# Side-chain requirements of an antibody Fv at a mixed surface of KmtR

The site on the HTH-type transcriptional regulator KmtR posed a problem of mixed chemistry. Its helices presented aromatic and aliphatic side chains among serines and charged residues, the adjoining strands were rich in arginine, and the loops carried several acids. A binder had to cover the nonpolar surface while accommodating charges of both signs.

The target had the sequence: MYARDNESGANPVQEQPTGEQVETAVAAFRLLSDGTRLRLMWLLSSAEYDVGSLAESLQVARPSVSQHLAKLRYAGLVRTRRDGRRVLYRARDSHVRSLIKEALFHADHEISGQPRHD

The starting antibody Fv had the sequence: VH: QVQLQQSGPRLVRPSQTLSLTCAISGDELNKDDSESSWIRQSPSRGLEWLGRTWFLDEWVNDYAVSVKSRITVNPDTSRNQFTLQLNSVTPEDTALYYCARGRPERSKGAPHTFEYWGQGTLVTVSS VL: QSALTQPASVSGSPGQSITISCTGTSSDVGLFTILNWYQQHPDKAPKVLLYEARKRPSGVSSRFSGSKSGNTASLTISGLQAEDQADYHCSSYGVTFETVFGGGTKLTVL

This is the structural model for those sequences.
């Protein structure tokens, strides 16, 4: 993380990400390199869903969705809450949402910059 | 049940700020990532989504590109309402303005589906 | 901002089936989109007919069905009835977390 909490600007030593920060970021990108998990994160960035609703929206089997969600939860990209018998999933926070937004915004720019030429 | 009641001026002069308020009853503004949006409708442009606010650990806003430089949507949890502010209006901003809320069934996951609508406010922008 | 393209009007006789199209870019109708349909009668706010392209809320007749293929979504109304005379709007929530509406389609029941 660049110097968000350190705004004085008088630091004589260049701040660099720690090894733990790098490893955590790399793990997140590895998880997002899967098409189904990226679609899950897009859905979860704007609403809460249970597993059944996600499976319906993605047209993917519930066990597969559950396996993907477990990976995302372990990596801290999603979190859960109970609503009666159901477990509802969502993106962990606005920072995760922003990460997904910027990735898809970049992809959308690449696609719209390529005219209807095959 | 859930009701959305709009208030605000019907006539706004060019270059001024259009301000509308949407009060919610029967539901809570910040409940369960519910989306609160402003949508307008005119004969020439049809339905046009302007912007939204919702809560994801903090209030998050999204705005239509066409109005992004002029628009603000503000939640007010203490009054259980949300507002639209549209700066520097022109006659092209004349429209029927709606507030709307998406409250998807949690088991079904139907976000951004505008289930509840205010009564509409026809705003004319003219001198 | 890309708009969803709908026919300006369609018409049909009672009992017939009609289809209204909604076409956009892959950003508006593709894999990373939530596409909905609304019915709007004169002087009323829109009402949800379908969400996520083909799902029906409680209380919406099974005469309304939807599909999505490529960059086109379709609303089909079977067994057309006089009360179906209304405006129909598609909308999408797309890759940039923005919502866009189609231009609307006026359905006339003859």
């Amino acid at each position: 993380m660049y110097a968000r909490d350190n705004e004085s600007g008088a630091n004589p030593v260049q701040e660099q990400p720690t090894g733990e920060q790098v490893e955590t970021a790399v793990a997140a990108f590895r998880l997002l390199s899967d098409g189904t998990r990226l679609r899950l994160m897009w859905l979860l960035s704007s609403a809460e869903y249970d597993v059944g609703s996600l499976a319906e929206s993605l047209q993917v089997a519930r066990p597969s969705v559950s396996q993907h969600l477990a990976k995302l939860r372990y990596a801290g990209l999603v979190r859960t809450r109970r609503d009666g018998r159901r477990v509802l999933y969502r993106a962990r926070d606005s920072h995760v949402r922003s990460l997904i937004k910027e990735a898809l915004f970049h992809a959308d720019h690449e696609i719209s910059g390529q005219p209807r030429h095959d | 049940q859930v009701q959305l009641q709009q208030s605000g001026p019907r006539l706004v002069r060019p270059s001024q700020t259009l301000s509308l308020t949407c009060a919610i009853s029967g539901d809570e503004l910040n409940k369960d990532d519910s989306e609160s949006s402003w949508i307008r409708q005119s004969p020439s442009r049809g339905l046009e989504w302007l912007g939204r606010t919702w809560f994801l650990d903090e209030w998050v806003n999204d705005y239509a590109v066409s109005v992004k430089s002029r628009i603000t949507v503000n939640p007010d949890t203490s009054r259980n309402q949300f507002t639209l502010q549209l700066n520097s209006v022109t006659p092209e901003d004349t429209a029927l303005y709606y507030c709307a809320r998406g409250r998807p069934e949690r088991s079904k996951g139907a976000p951004h589906t505008f289930e509840y609508w205010g009564q509409g406010t026809l705003v004319t922008v003219s001198s | 901002q890309s708009a969803l393209t709908q026919p300006a009007s369609v018409s049909g006789s009672p009992g017939q089936s009609i289809t209204i199209s909604c076409t956009g870019t892959s950003s508006d109708v593709g894999l990373f989109t939530i596409l909905n349909w609304y019915q709007q009668h004169p002087d009323k706010a829109p009402k949800v007919l379908l969400y996520e392209a083909r799902k029906r809320p409680s209380g919406v007749s099974s005469r309304f069905s939807g599909s999505k293929s490529g960059n086109t979504a379709s609303l089909t109304i079977s067994g057309l009835q006089a009360e179906d005379q209304a405006d129909y709007h598609c909308s999408s929530y797309g890759v940039t977390f923005e919502t866009v509406f189609g231009g609307g389609t006026k359905l006339t029941v003859l």

All structures and outcomes were computed, and the verdicts on binding describe predicted interface quality that no experiment has tested. Each mutant was built on and compared with the reference, the best design up to that point. Numbering is sequential along each chain rather than by an antibody scheme, and residues without a heavy-chain or light-chain label belong to the target.

## Heavy-chain W54R

Heavy-chain W54, in CDR-H2, lay against target S46 and R97 and was replaced with arginine. The predicted interaction with the target suffered, and the starting design remained the reference. The mutant could not be placed reliably, so its contacts were unknown. Plausibly, the mutation removed a broad packing surface and brought a positive charge toward R97.

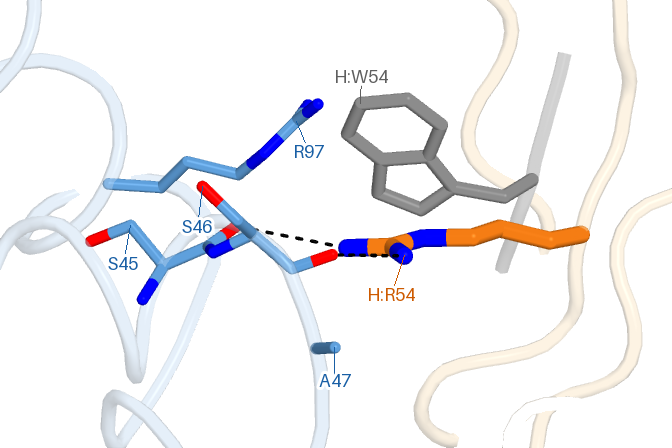
Heavy-chain W54R, with the old side chain in gray, the new one in orange, and target S45, S46, A47 and R97 in blue. Dashes in these pictures mark polar contacts in a single prediction; the text follows the consensus of the predictions, so the two can differ.

## Light-chain F32W

Light-chain F32, in CDR-L1, touched the helical residues L38, R39, W42 and L104. Enlarging it to tryptophan was expected to make binding little different, and the mutation was not retained. The indole kept L38 and R39 but lost the other partners, while light-chain T96 gained contact with D108. The larger ring apparently rearranged the packing without improving it.

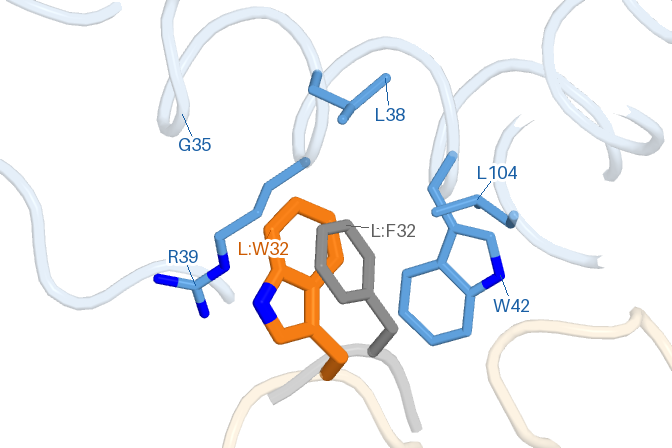
Light-chain F32W with target L38, R39, W42 and L104.

## Heavy-chain G109V

Heavy-chain G109, in CDR-H3, only grazed E48 and Y49 before its mutation to valine. Judged against the reference, the mutation conferred essentially no change in predicted binding and was set aside. The valine found no lasting partner on the target, which suggested that the added bulk lay outside the working interface.

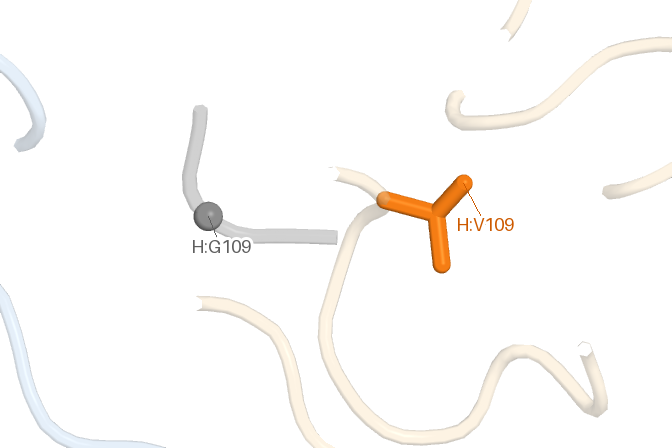
Heavy-chain G109V, with the old binder laid onto the new pose and no target residue near enough to be drawn.

## Heavy-chain E105I/R106S and light-chain G94R

This mutant combined heavy-chain E105I/R106S in CDR-H3 with light-chain G94R in CDR-L3. The original glutamate had no persistent target contact, the arginine sat near the similarly charged R81 and R86, and the glycine brushed W42. Once these mutations were introduced, the binder was predicted to bind far more tightly, and this mutant became the reference.

In a shifted pose, heavy-chain I105 hydrogen-bonded through its backbone to R86, heavy-chain S106 lightly touched D83 and R86, and light-chain R94 formed a salt bridge with D108. Heavy-chain L56 gained contacts with R79 and A91, although heavy-chain D57 lost its salt bridge to R79. Relief of repulsion at the basic strands and the new charge pair were both plausible contributors, but no mutation was tested alone.

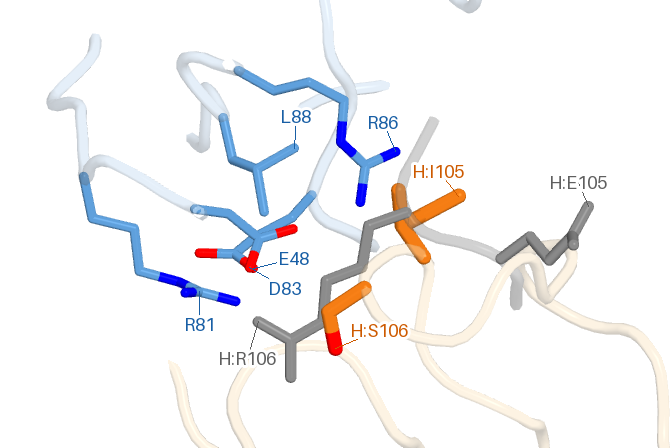
Heavy-chain E105I/R106S with target E48, R81, D83, R86 and L88.

## Light-chain F97L

Light-chain F97, in CDR-L3, rested among W42, S45, R97 and K101. The binder bearing leucine there was predicted to adhere far less well than the reference, so phenylalanine was kept. Leucine reached only W42 and K101, the pose moved, and heavy-chain W54 lost S45 and A47. The smaller, branched side chain probably could not span the two helices as the flat ring had.

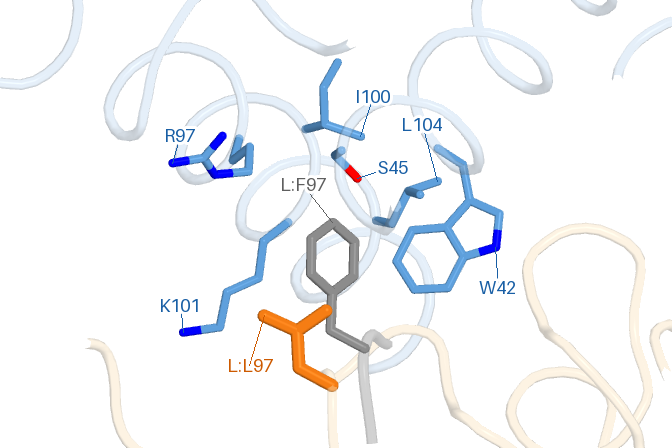
Light-chain F97L with target W42, S45, R97, I100, K101 and L104.

## Heavy-chain D33N/H112Y

Heavy-chain D33, in CDR-H1, pressed against the likewise negative E48, and heavy-chain H112, in CDR-H3, touched and hydrogen-bonded to S46. They became asparagine and tyrosine, respectively. Relative to the reference, the pair seemed to leave modelled complex formation unaffected, and it was not carried forward.

The asparagine hydrogen-bonded to E48 and R90, while the tyrosine bonded to the L43 backbone and covered S46, A47 and Y49. However, the pose shifted, and heavy-chain W54 and L56 both lost contacts, which may have offset these additions.

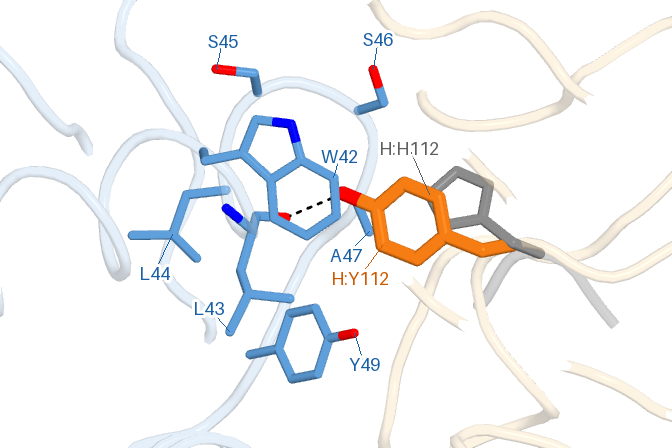
Heavy-chain H112Y with target L43, S46, A47, Y49 and their neighbours.

## Heavy-chain D33G/G102A

Here heavy-chain D33, beside E48, became glycine, and heavy-chain G102, a CDR-H3 residue with no stable target contact, became alanine. The predicted interaction benefited, and the mutant became the reference.

Neither new residue engaged the target consistently. Elsewhere, heavy-chain S106 gained a hydrogen bond to R81, light-chain Y93 gained one to the W42 backbone, and light-chain V95 met D108. Removing an acid near E48 may have helped, but the preceding mutant had also done so without net benefit. Altered loop conformation was another possibility, and the contacts did not settle the cause.

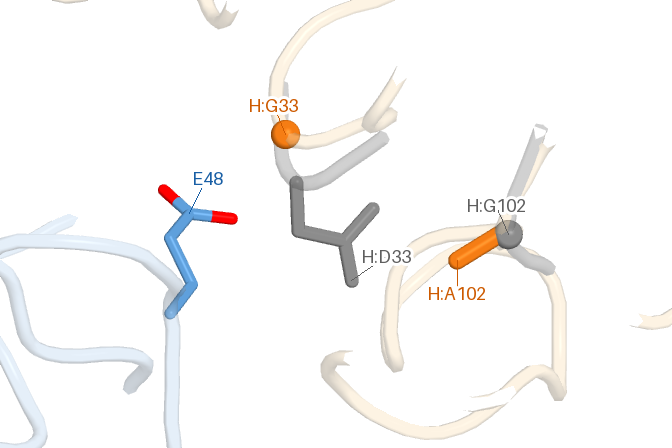
Heavy-chain D33G/G102A with target E48.

## Light-chain T33N

Light-chain T33, in CDR-L1, lay against W42, L43 and S57. Substituting asparagine was expected to make binding tighter, and this mutant was adopted as the reference. The new residue hydrogen-bonded to E56, made a backbone-to-backbone hydrogen bond with S57, and contacted S57 and Q59. An amide probably suited this polar helix end well enough to outweigh a lost salt bridge between light-chain K55 and E56.

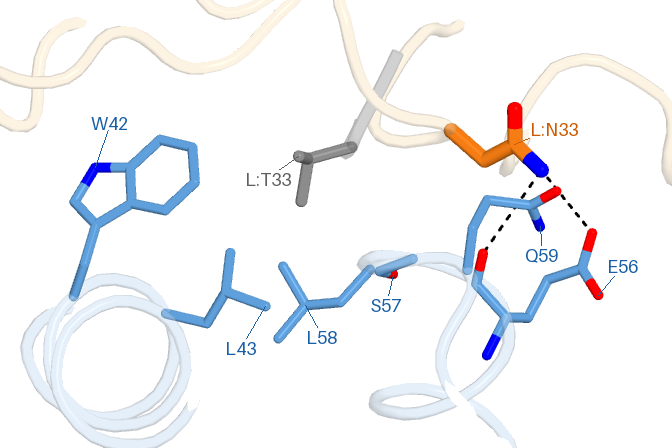
Light-chain T33N with target W42, L43, E56, S57, L58 and Q59.

## Heavy-chain L56F and light-chain F97L

Heavy-chain L56F, in CDR-H2, was paired with light-chain F97L. The original leucine touched R90, A91, D93 and R97 and bonded through its backbone to R79, while the original phenylalanine contacted W42, S45, R97 and K101. Judged against the reference, the pair conferred diminished predicted binding and was discarded.

Heavy-chain F56 kept only R90 and A91, and light-chain L97 only K101. Because the light-chain mutation had been damaging alone in an earlier reference, the decline could not be assigned to the heavy-chain change.

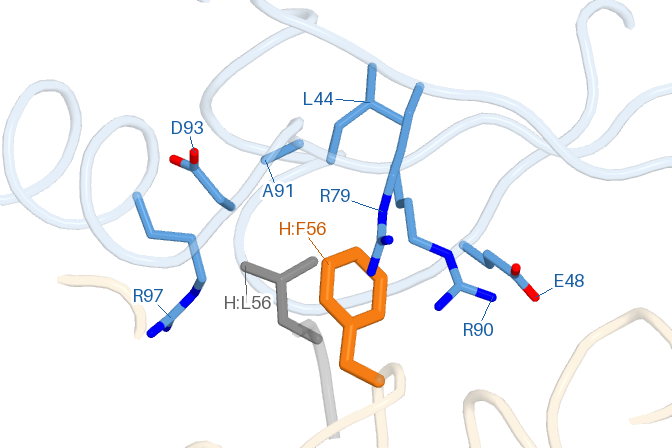
Heavy-chain L56F with target R79, R90, A91, D93 and R97.

## Light-chain Y93D

Light-chain Y93, in CDR-L3, nestled against W42, L43 and S46 and hydrogen-bonded to both S46 and the W42 backbone. Once aspartate took its place, the binder was predicted to bind far more loosely, and the reference stood. The aspartate made no sustained target contact, the pose changed, and heavy-chain D32 lost its hold on R81. A short carboxylate presumably could neither cover the nonpolar surface nor reach the tyrosine's hydrogen-bond partners.

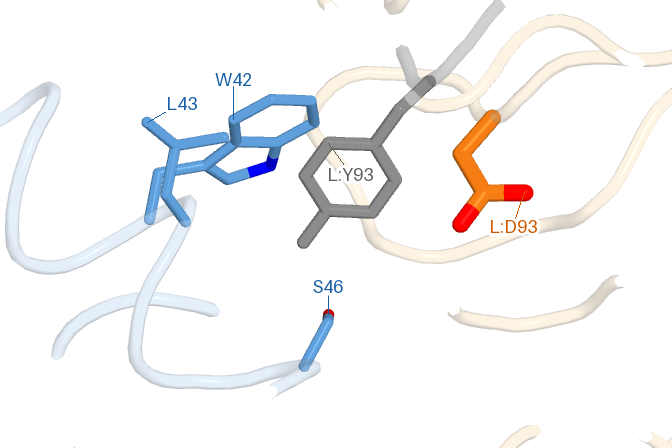
Light-chain Y93D with target W42, L43 and S46.

## Light-chain Y93R/R94K

The same tyrosine, spanning W42, L43 and S46, became arginine, while light-chain R94, whose backbone hydrogen-bonded to W42, became lysine. The binder bearing both mutations was modelled as holding the target far less well than the reference, and neither was kept.

Light-chain R93 still touched W42 and S46 and hydrogen-bonded to S46 and Y49, but it lacked the L43 contact and the bond to the W42 backbone. Light-chain K94 merely skimmed W42. Exchanging a ring for a flexible cation was a likely cost, although the two mutations were not separated.

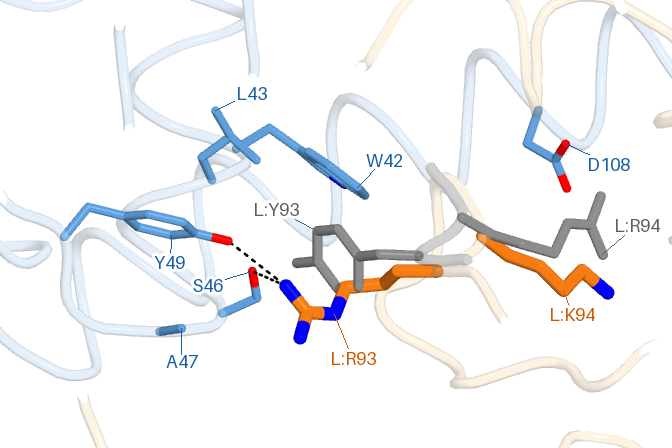
Light-chain Y93R/R94K with target W42, L43, S46, Y49 and D108.

## Light-chain Y93K

Lysine was substituted alone for light-chain Y93, the partner of W42, L43 and S46. Relative to the reference, it seemed to strongly disfavor modelled complex formation and was rejected. The lysine lay along W42 and hydrogen-bonded to the S46 backbone, but L43 was released, and heavy-chain D62 lost its salt bridge to K101. Length and a hydrogen-bond donor were apparently no substitute for the neutral phenol ring.

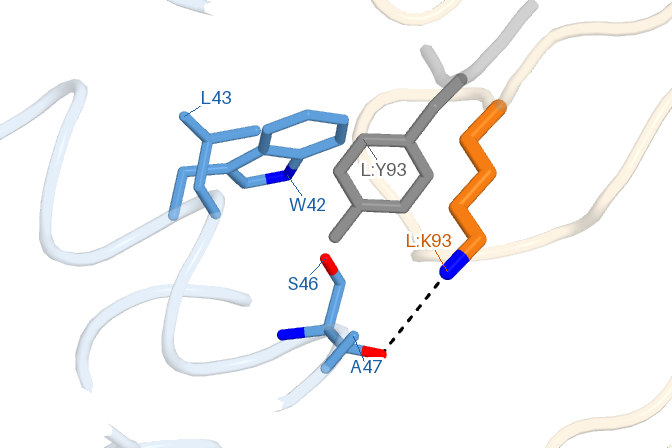
Light-chain Y93K with target W42, L43, S46 and A47.

## Light-chain Y93L/T96G

Leucine replaced light-chain Y93 at W42, L43 and S46, and glycine replaced light-chain T96, which had rested on F105. The computed interaction suffered, and the reference was retained. Leucine kept only W42, without hydrogen bonds, while glycine scarcely reached K101 and F105. The decline was smaller than with the charged replacements, consistent with a nonpolar side chain preserving part of the tyrosine's role, although the glycine's share was unknown.

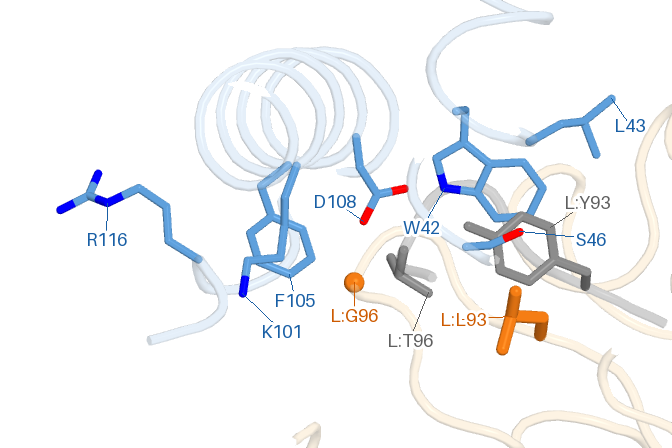
Light-chain Y93L/T96G with target W42, L43, S46, K101 and F105.

## Heavy-chain P111Y

Heavy-chain P111, in CDR-H3, sat against the loop residues A47 and Y49. Introducing tyrosine was expected to make binding far weaker, so proline was retained. Despite its size, the tyrosine made only glancing contact with Y49, and the displaced binder lost contacts between heavy-chain D32 and R81 and between heavy-chain W54 and R90. Proline probably supplied both a compact fit and a restraint on loop shape.

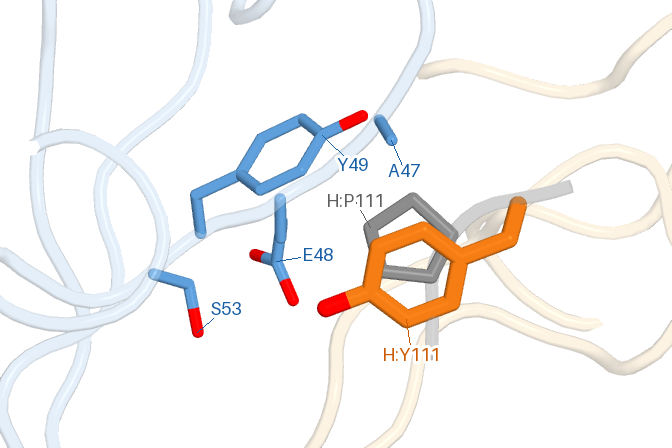
Heavy-chain P111Y with target A47, E48, Y49 and S53.

## Heavy-chain D33G/G102A/E105I/R106S and light-chain T33N/G94R

The best design overall carried these six mutations. Its interface was modelled with confidence, and its predicted binding was far better than that of the starting design.

Its sequence was: VH: QVQLQQSGPRLVRPSQTLSLTCAISGDELNKDGSESSWIRQSPSRGLEWLGRTWFLDEWVNDYAVSVKSRITVNPDTSRNQFTLQLNSVTPEDTALYYCARARPISSKGAPHTFEYWGQGTLVTVSS VL: QSALTQPASVSGSPGQSITISCTGTSSDVGLFNILNWYQQHPDKAPKVLLYEARKRPSGVSSRFSGSKSGNTASLTISGLQAEDQADYHCSSYRVTFETVFGGGTKLTVL

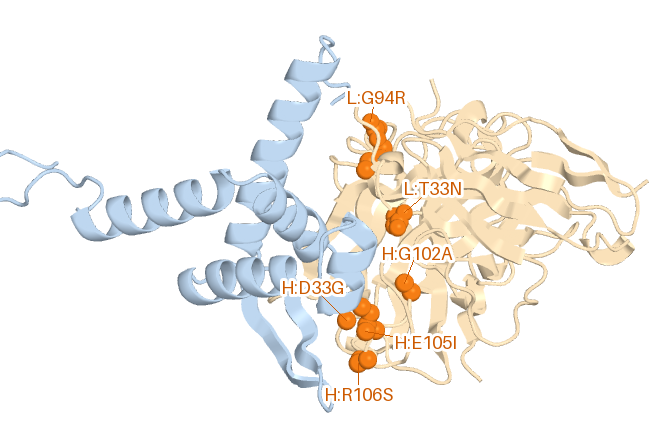
The whole final complex, with the target in pale blue, the binder in pale orange, and side chains differing from the start as orange spheres.

## What the site asked of a binder

The predictions favored aromatic side chains against the helical stretch from W42 to S46: tyrosine at light-chain 93 for packing and hydrogen bonds, phenylalanine at light-chain 97 to reach across to R97 and K101, and tryptophan at heavy-chain 54. Beside this core, they favored a compact proline at heavy-chain 111 against A47 and Y49, and an amide at light-chain 33 near E56 and S57.

At the charged margins, the best model paired heavy-chain D32 with R81 and R90, and heavy-chain D62 with R97 and K101, although neither acid was varied. Neutral residues at heavy-chain 33, 105 and 106, alanine at heavy-chain 102 and arginine at light-chain 94 were supported only in combination, and the arginine's salt bridge to D108 was absent from the final model.

The predictions disfavored charged or smaller replacements in the aromatic core and a bulky ring in place of the proline. Extra bulk at light-chain 32 or heavy-chain 109 brought no predicted benefit. Overall, they favored preserving the core, keeping like charges apart at its margins, and offering hydrogen bonds to the polar rim.